Fitting a nanobody to a bacterial glyoxalase-family protein

A valine on a beta strand sat at the center of this binding site, with side chains from all three of a nanobody's binding loops gathered around it. It belonged to the target, a bacterial protein of the glyoxalase/bleomycin resistance protein/dioxygenase superfamily. All structures and binding effects described here were computed with a model, not measured.

The target sequence: MTDTPLFNRLDHIAIVVRDTDHALAFYRDQLGLPVVLSEEIPSGNVRLTHLDMGNVHLQLVQPLTDDHPLNAHLAQHGEGLHHLCFQTNDVAESLAELPTRGMRAKSETPHDAPRGRKAGFIDPETTRGVVWEMTGPM

The starting binder, a nanobody of 116 residues: EVQLVESGGGLVQAGGSLRLSCAASGSSFSILAMGWYRQAPGKQRVVVASILINGKTYYSNSVKGRFTISRDNAKNTVYLQMNSLKPEDTAVYYCWLFTESGRRYWGQGTQVTVSS

Structure prediction before any mutation:
């Protein structure tokens, strides 16, 4: 186990929503936050929309298919907080490092993220029930 | 280091139009989004419009249909065309530019005053 931090900067806080454009009435208009990114990620069947908060992004996550796993979250909990995501330089390398720190990747390979980046989830059974994601250029 | 310079503000009668410009200059940078805030006297800054690197645009509901944001990529310049101006549009308008790396820049603002 190393003394080096696995990650040192939060990239975004993810919020699952049923419809991004409807949610923007609250996040953009009432909270006054600028939209700075919005992309559909075909491989993940989500629309991701980021609003800038000055030090971190809020990420609105909209599932795009009726069979998307996030629909179970929506059915059980409604809209709301889903995960935290921190930055790393190399997602695959950081996922491979997890076992030496007593954690486990939820999936062995990175998935697609906006702007051509990569991302990966940590298994929440190994992070005290909090869903953590990491993201980076590779 | 990025510098933003706004221009185009002024006094205009209700129903009139203005076009704001914001030129970005400085060291090499990768743009994520550009846009405009405004701040009326005694109020907090509020979002007006964003233009994303892919060209998508977003507007606050208070300006949708009246304001148009656009960008000249060759000049790293963003514009805000403001039509059908109302007295409640009176504010200092600030240009902003946020980078892929998470750096945030603001201009010094330009005054827009709409008289009834």
């Amino acid at each position: 186990m190393t003394d080096t931090p696995l990650f040192n900067r939060l990239d975004h806080i993810a919020i699952v929503v049923r419809d991004t454009d409807h949610a923007l009435a609250f996040y953009r208009d009432q909270l006054g936050l600028p939209v700075v990114l919005s992309e559909e990620i075909p491989s993940g069947n989500v629309r991701l929309t980021h609003l800038d908060m000055g030090n971190v992004h809020l990420q609105l996550v909209q599932p795009l298919t009726d069979d998307h796993p996030l629909n179970a979250h929506l059915a059980q909990h409604g809209e709301g907080l889903h995960h935290l995501c921190f930055q790393t330089n190399d997602v695959a390398e950081s996922l491979a490092e997890l076992p030496t720190r007593g954690m486990r990747a939820k999936s062995e390979t990175p998935h697609d993220a906006p702007r051509g980046r990569k991302a990966g989830f940590i298994d929440p059974e190994t992070t005290r029930g909090v869903v953590w994601e990491m993201t980076g250029p590779m | 280091e990025v510098q933003l310079v706004e221009s185009g503000g002024g006094l205009v009668q209700a129903g009139g139009s203005l076009r704001l410009s914001c030129a970005a200059s400085g060291s090499s940078f990768s743009i994520l989004a550009m846009g405009w805030y405004r701040q009326a006297p005694g109020k907090q800054r509020v979002v007006v419009a964003s233009i994303l690197i892919n060209g998508k645009t977003y507007y606050s509901n208070s300006v949708k249909g009246r304001f148009t944001i656009s960008r000249d990529n060759a000049k790293n310049t963003v514009y805000l065309q403001m039509n059908s101006l109302k007295p409640e549009d009176t504010a200092v308008y600030y240009c902003w530019l946020f980078t892929e790396s998470g750096r945030r820049y603001w201009g010094q603002g330009t005054q827009v005053t709409v008289s009834s």

Residues are numbered sequentially along each chain, without an antibody numbering scheme. The central valine was the target's Val36, part of a hydrophobic stretch from Leu33 to Leu37 that met both the binder's loops (CDR1, CDR2 and CDR3) and its framework. Around it lay charged target residues, including Arg28, Asp29, Asp52 and Arg115. A script chose the substitutions, and each candidate was compared with its parent, the best design so far.

The first candidate combined L52F in CDR2 with W96I in CDR3. The binder's Leu52 had lain along the target from Val35 to Ser38, while its Trp96 had rested against the target's Pro34 and Val36. Relative to the parent, the pair made a far poorer predicted binder. The model could not place it reliably, so there were no new contacts to read, and either substitution could have been responsible.

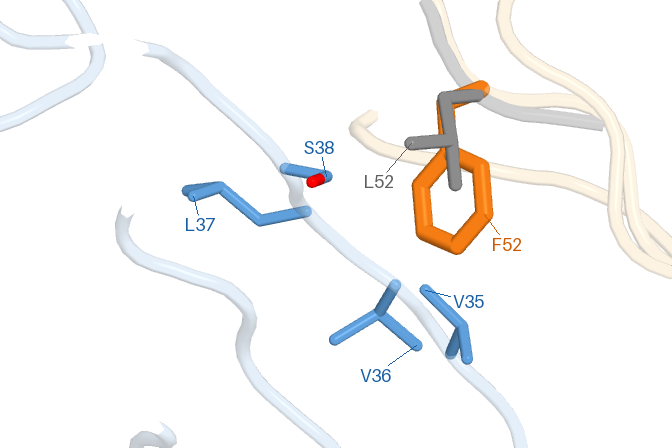
L52F is overlaid on the parent's pose, with the old side chain in gray, the new one in orange, and target residues Val35, Val36, Leu37 and Ser38 in blue. Here and below, any dashes link polar atoms that lie close in one sampled model; the text follows the consensus of the predictions, so the two can differ.

Next, the binder was altered by L52F alone, replacing the same strand-hugging leucine while keeping Trp96. Its predicted grip loosened greatly, again with no dependable placement. Phenylalanine was therefore enough to do the damage. It is hydrophobic like leucine, but its broad, rigid ring may not have fitted so close to the strand.

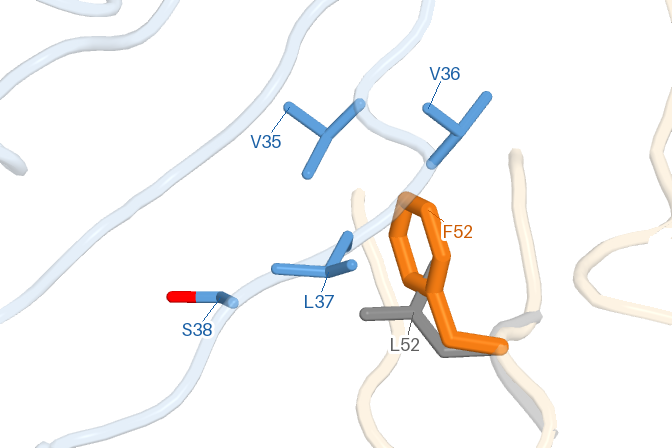
L52F alone is overlaid on the parent's pose beside target residues Val35 to Ser38.

Y58H changed a CDR2 tyrosine that had touched the target's Leu24, Val35 and Ser38 and hydrogen-bonded to that serine. When it was applied, predicted binding went up, and this candidate became the parent. His58 kept only the contact with Val35, but hydrogen bonds appeared elsewhere, from the binder's Asn54 to the backbone of target Ser38 and from the binder's Asn61 to target Arg28. The smaller ring may have let its neighbors settle into better positions.

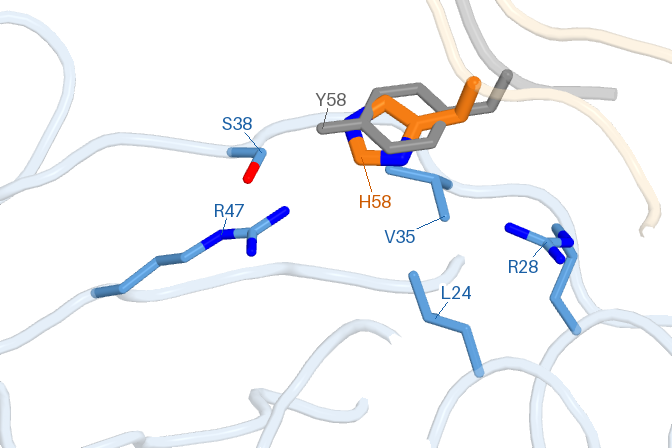
Y58H is shown with target residues Leu24, Arg28, Val35, Ser38 and Arg47.

G102K put a lysine in CDR3, where a glycine had made no lasting contact with the target. Relative to the parent, it made a better predicted binder and was carried forward. Lys102 formed a salt bridge with the target's Asp11 and lay against its Asn55, Val56 and His57. Elsewhere, the binder's Ile53 met target Arg115, while the binder's Arg104 lost a hydrogen bond to the backbone of target Gly54. Lysine probably helped by reaching unused surface with a long chain and a complementary charge.

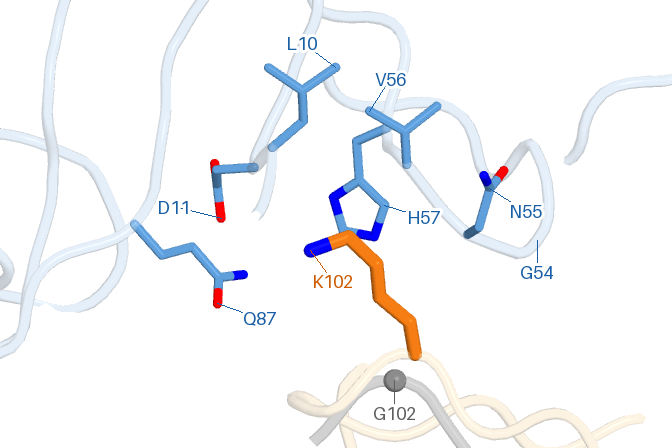
G102K is shown among target residues including Asp11, Asn55, Val56 and His57.

The binder was then altered by S101N, at a neighboring CDR3 serine with no steady partner on the target. Its modelled grip stayed about as it was, and the parent was retained. The asparagine found no partner either, which likely explains why trading one small polar side chain for another mattered so little.

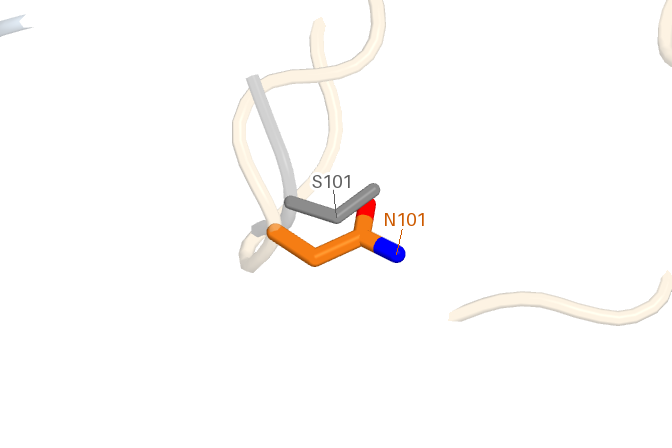
S101N is shown with no target residue near enough to draw.

L32R replaced a CDR1 leucine that had leaned on the target's Val36. With this substitution, predicted binding fell sharply, and the model found no convincing bound arrangement. A charged group is costly to bury against a valine, and repulsion from the target's nearby Arg115 may have added to the cost.

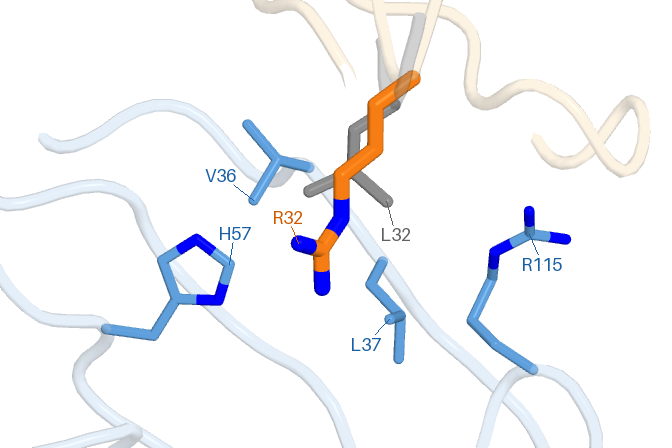
L32R is overlaid on the parent's pose with target residues Val36, Leu37, His57 and Arg115.

In CDR2, N54Y replaced the asparagine that had been hydrogen-bonding to the backbone of target Ser38. Compared with the parent, the candidate was a poorer predicted binder and was set aside. Tyr54 lost the bond and only grazed the target's Arg115. The long aromatic side chain apparently could not put a polar group where the short amide had held one.

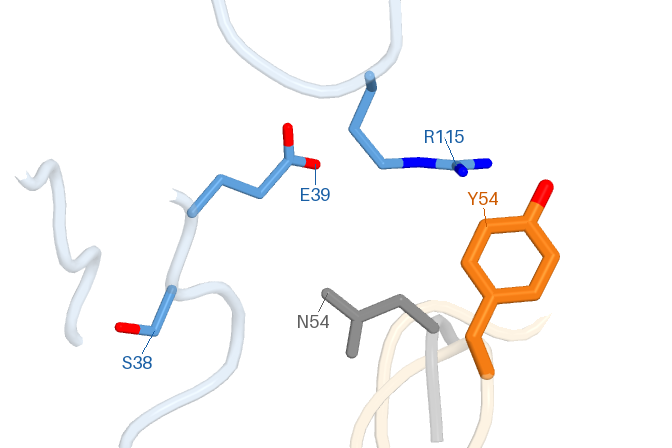
N54Y is shown with target residues Ser38, Glu39 and Arg115.

Another candidate altered the binder by A33I in CDR1 and S50L in CDR2. Ala33 had touched the target's Val36, and Ser50 had hydrogen-bonded to the backbone of the target's Val35. The predicted grip became much looser, and no trustworthy complex emerged. Both substitutions added bulk close to the target, so crowding is a plausible cause, though their effects could not be separated.

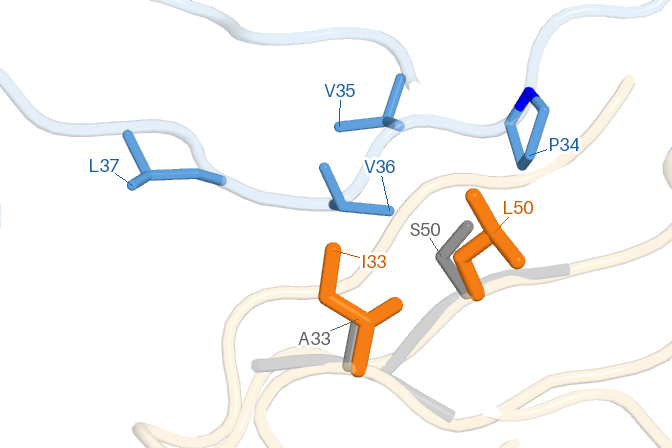
A33I and S50L are overlaid on the parent's pose beside target residues Pro34 to Leu37.

R104F replaced a CDR3 arginine that had formed a salt bridge with the target's Asp52 and rested on its Gly54. Once it was applied, computed binding dropped steeply. The placement was too uncertain to assign new contacts, but phenylalanine cannot pair with a carboxylate, and losing the salt bridge was the likely problem.

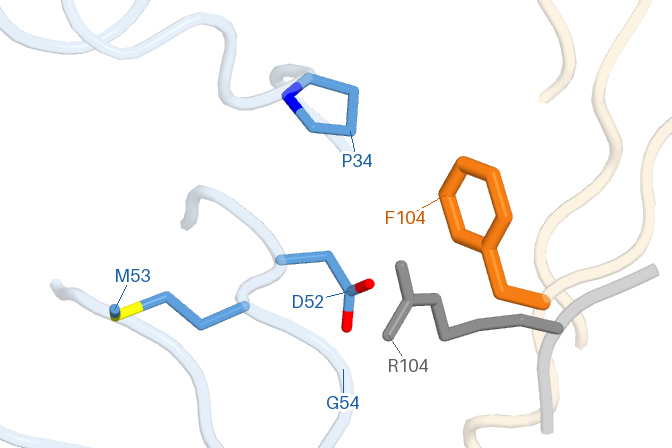
R104F is shown with target residues Pro34, Asp52, Met53 and Gly54.

L52I exchanged the binder's Leu52, still lying along target Val35 to Ser38, for its isomer. Relative to the parent, this made a far poorer predicted binder. Ile52 still touched Val35, Val36 and Leu37 but no longer reached Ser38. Isoleucine branches right beside the backbone, which may have been awkward here, although the small change in contacts does not fully explain so large a loss.

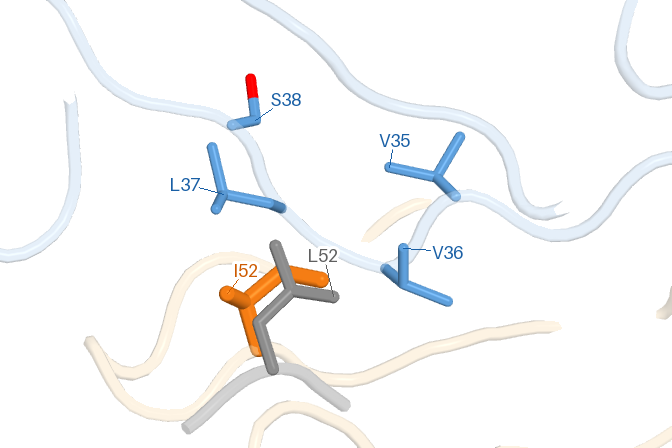
L52I is shown against target residues Val35, Val36, Leu37 and Ser38.

The binder's CDR2 was next altered by S50G and L52E together. Ser50 had bonded to the backbone of target Val35, and Leu52 had covered the stretch from there to Ser38. The predicted grip tightened, and the candidate became the parent, with His58 and Lys102 already in place.

Gly50 made no lasting contact, while Glu52 lay against the target's Val36 and Leu37 and hydrogen-bonded to the backbone of its Ser38. The binder's Lys56 took over from Asn54 in bonding to that same backbone, and its Lys102 now also pressed against target Asp11. Contacts were lost between binder Ile53 and target Arg115, and between binder Trp96 and target Val36. Glutamate may suit this strand because its nonpolar stem can lie on side chains while its tip accepts a backbone hydrogen bond. Glycine may have made room, but neither substitution was tried alone, so the credit belongs to the pair.

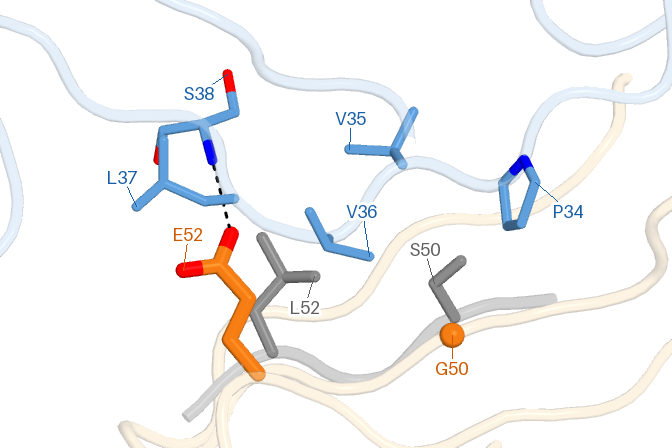
S50G and L52E are shown with target residues Pro34 to Ser38.

S101N was tried on this parent too, in which the binder's Ser101 just brushed the target's Arg9. When it was applied, predicted binding stayed roughly flat, and the serine was kept. Asn101 had no steady contact, suggesting that the faint touch on Arg9 had contributed little.

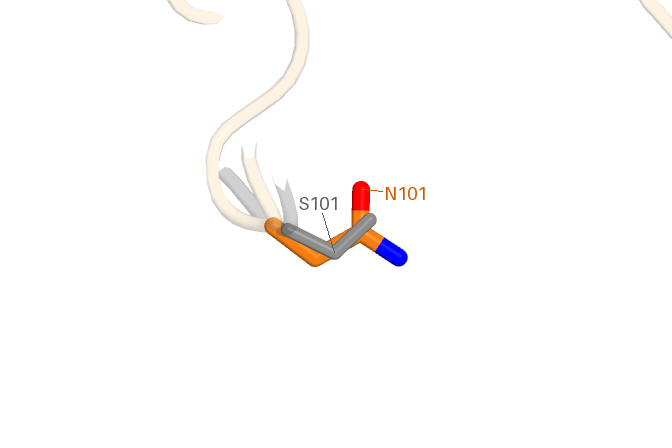
S101N is shown in close-up, with no target residue within drawing distance.

E52F replaced the binder's new glutamate, which had touched target Val36 and Leu37 and bonded to the Ser38 backbone. Relative to the parent, it made a much poorer predicted binder, with no reliable docking position. Phenylalanine could not supply that hydrogen bond. It had now fared badly with either serine or glycine at binder position 50, which also pointed to a poor fit for the ring itself.

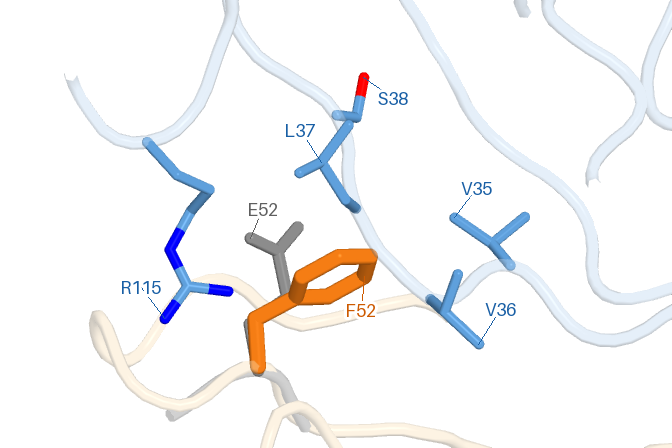
E52F is overlaid on the parent's pose with target residues Val35 to Ser38 and Arg115.

The binder was then altered by Y59F in CDR2 along with S101N. Tyr59 had used its backbone to hydrogen-bond to the target's Arg28, and Ser101 had skimmed the target's Arg9. The expected grip was essentially unchanged, and neither substitution was kept. Phe59 preserved the bond and Asn101 again found no partner, so little at the interface had changed.

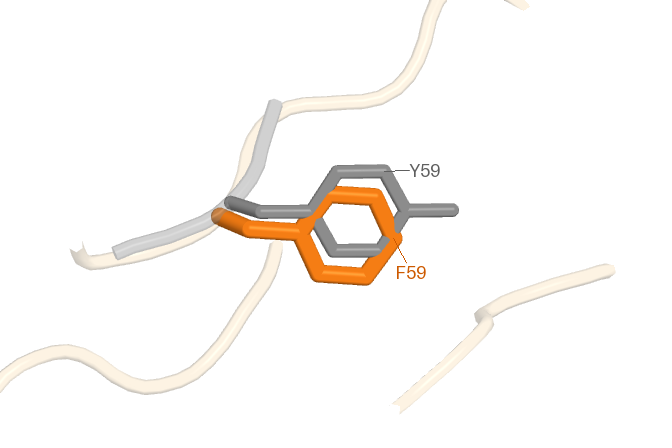
Y59F from the paired substitution is shown with no target residue near enough to draw.

Y59F was also applied by itself, removing just the hydroxyl from the residue bonded to target Arg28. Predicted binding stayed about level, and the parent remained. Phe59 made the same hydrogen bond, and since that bond came from the binder's main chain, the hydroxyl was probably dispensable.

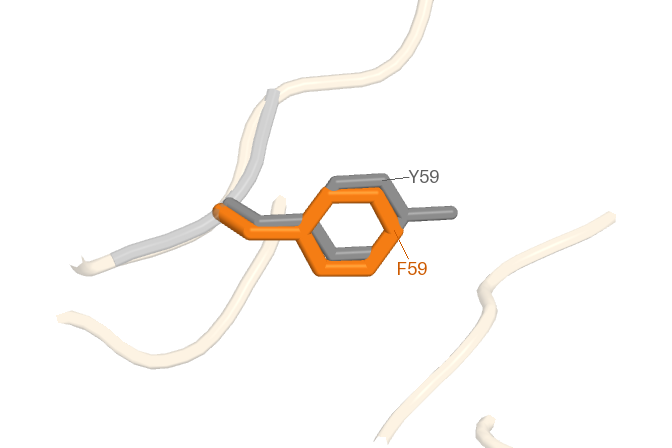
Y59F alone is shown, with no target residue close enough to appear.

K102Q and R104N changed CDR3 together. Lys102 had paired with the target's Asp11 and lain along its Asn55 to His57, while Arg104 had paired with the target's Asp52 and touched its Gly54. Against the parent, this was a far poorer predicted binder, and the model could not settle on how it bound. Neutral amides can form hydrogen bonds but not salt bridges, so the lost charge was the likely cause. How much each position contributed remained unknown.

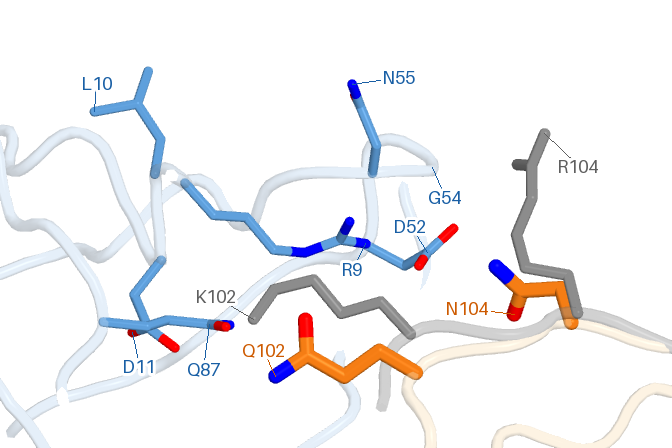
K102Q and R104N are overlaid on the parent's pose near target residues including Asp11, Asp52, Gly54 and Asn55.

The binder was altered by W96F, at the CDR3 tryptophan resting on the target's Pro34. Its predicted grip loosened greatly. Phe96 still touched Pro34, so the contacts alone do not explain the result. Prolines often stack against aromatic faces, and tryptophan's larger face may have covered this one better or given more support to the binder's own loop.

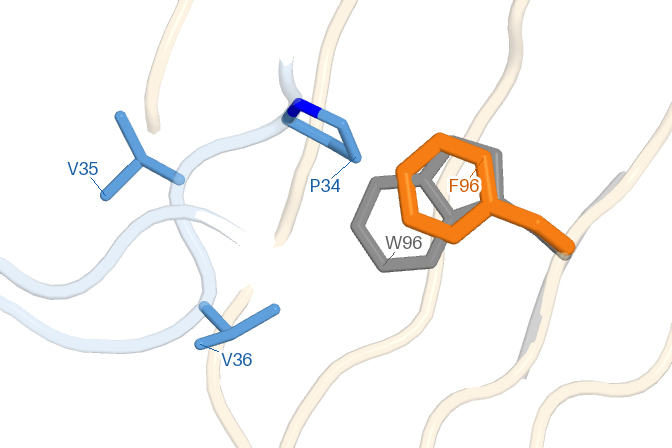
W96F is shown with target residues Pro34, Val35 and Val36.

F98T replaced a nearby CDR3 phenylalanine that had lain against the target's Pro34, Val36 and Asp52. With it applied, computed binding stayed about flat, and the parent was retained. Thr98 made only glancing contact with Val36 and Asp52, and the binder's Arg104 came away from target Gly54. The binder's Trp96, however, regained its contact with target Val36, which may have offset the missing ring.

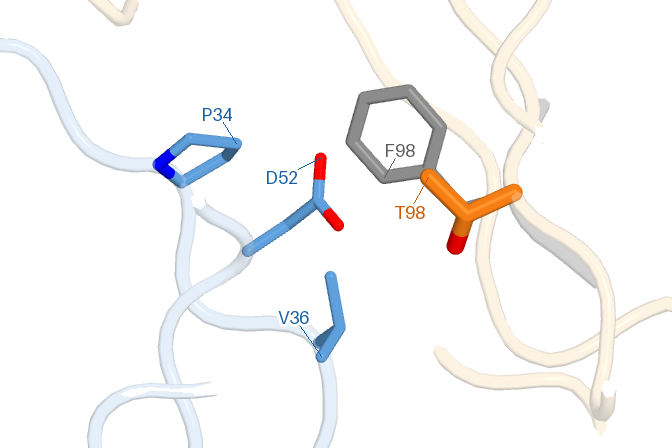
F98T is shown with target residues Pro34, Val36 and Asp52.

The best design overall carried S50G, L52E, Y58H and G102K. It was predicted to bind far better than the starting nanobody, and its interface was modelled with confidence.

Its sequence: EVQLVESGGGLVQAGGSLRLSCAASGSSFSILAMGWYRQAPGKQRVVVAGIEINGKTHYSNSVKGRFTISRDNAKNTVYLQMNSLKPEDTAVYYCWLFTESKRRYWGQGTQVTVSS

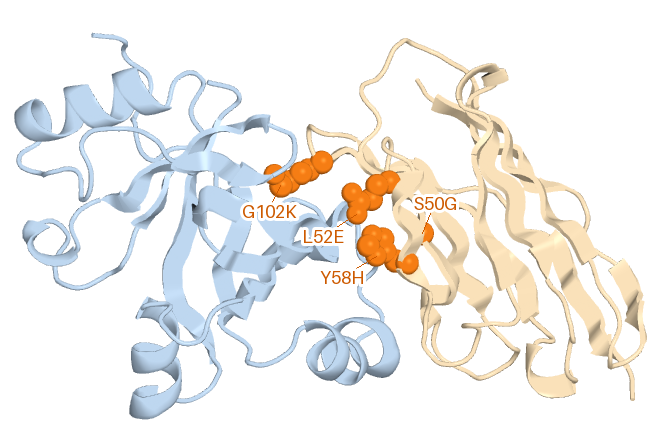
The whole final complex is shown with the target in pale blue, the binder in pale orange, and the side chains that differ from the start as orange spheres.

For this target, the predictions favored a snug nonpolar center: the binder's Leu32 and Ala33 against target Val36, and its Trp96 and framework Val47 against target Pro34. Along the strand they favored glycine at binder position 50 together with glutamate at 52, with that glutamate and Lys56 bonding to the backbone of target Ser38. At binder position 58, beside target Val35, they preferred histidine to tyrosine.

Around that center, the predictions favored complementary charges, with the binder's Lys102 facing target Asp11 and its Arg104 facing target Asp52. The binder's Glu100 also paired with target Arg115, and its Asn61 bonded to target Arg28 and Asp29, though neither position was varied. Binder positions 59, 98 and 101 tolerated the substitutions tried, without gaining from them.

On the same computed evidence, the things to avoid in the binder were arginine at 32, added bulk at 33 and 50 together, phenylalanine or isoleucine at 52, tyrosine at 54, a smaller ring at 96, and removal of the positive charges that CDR3 presented to the target's aspartates.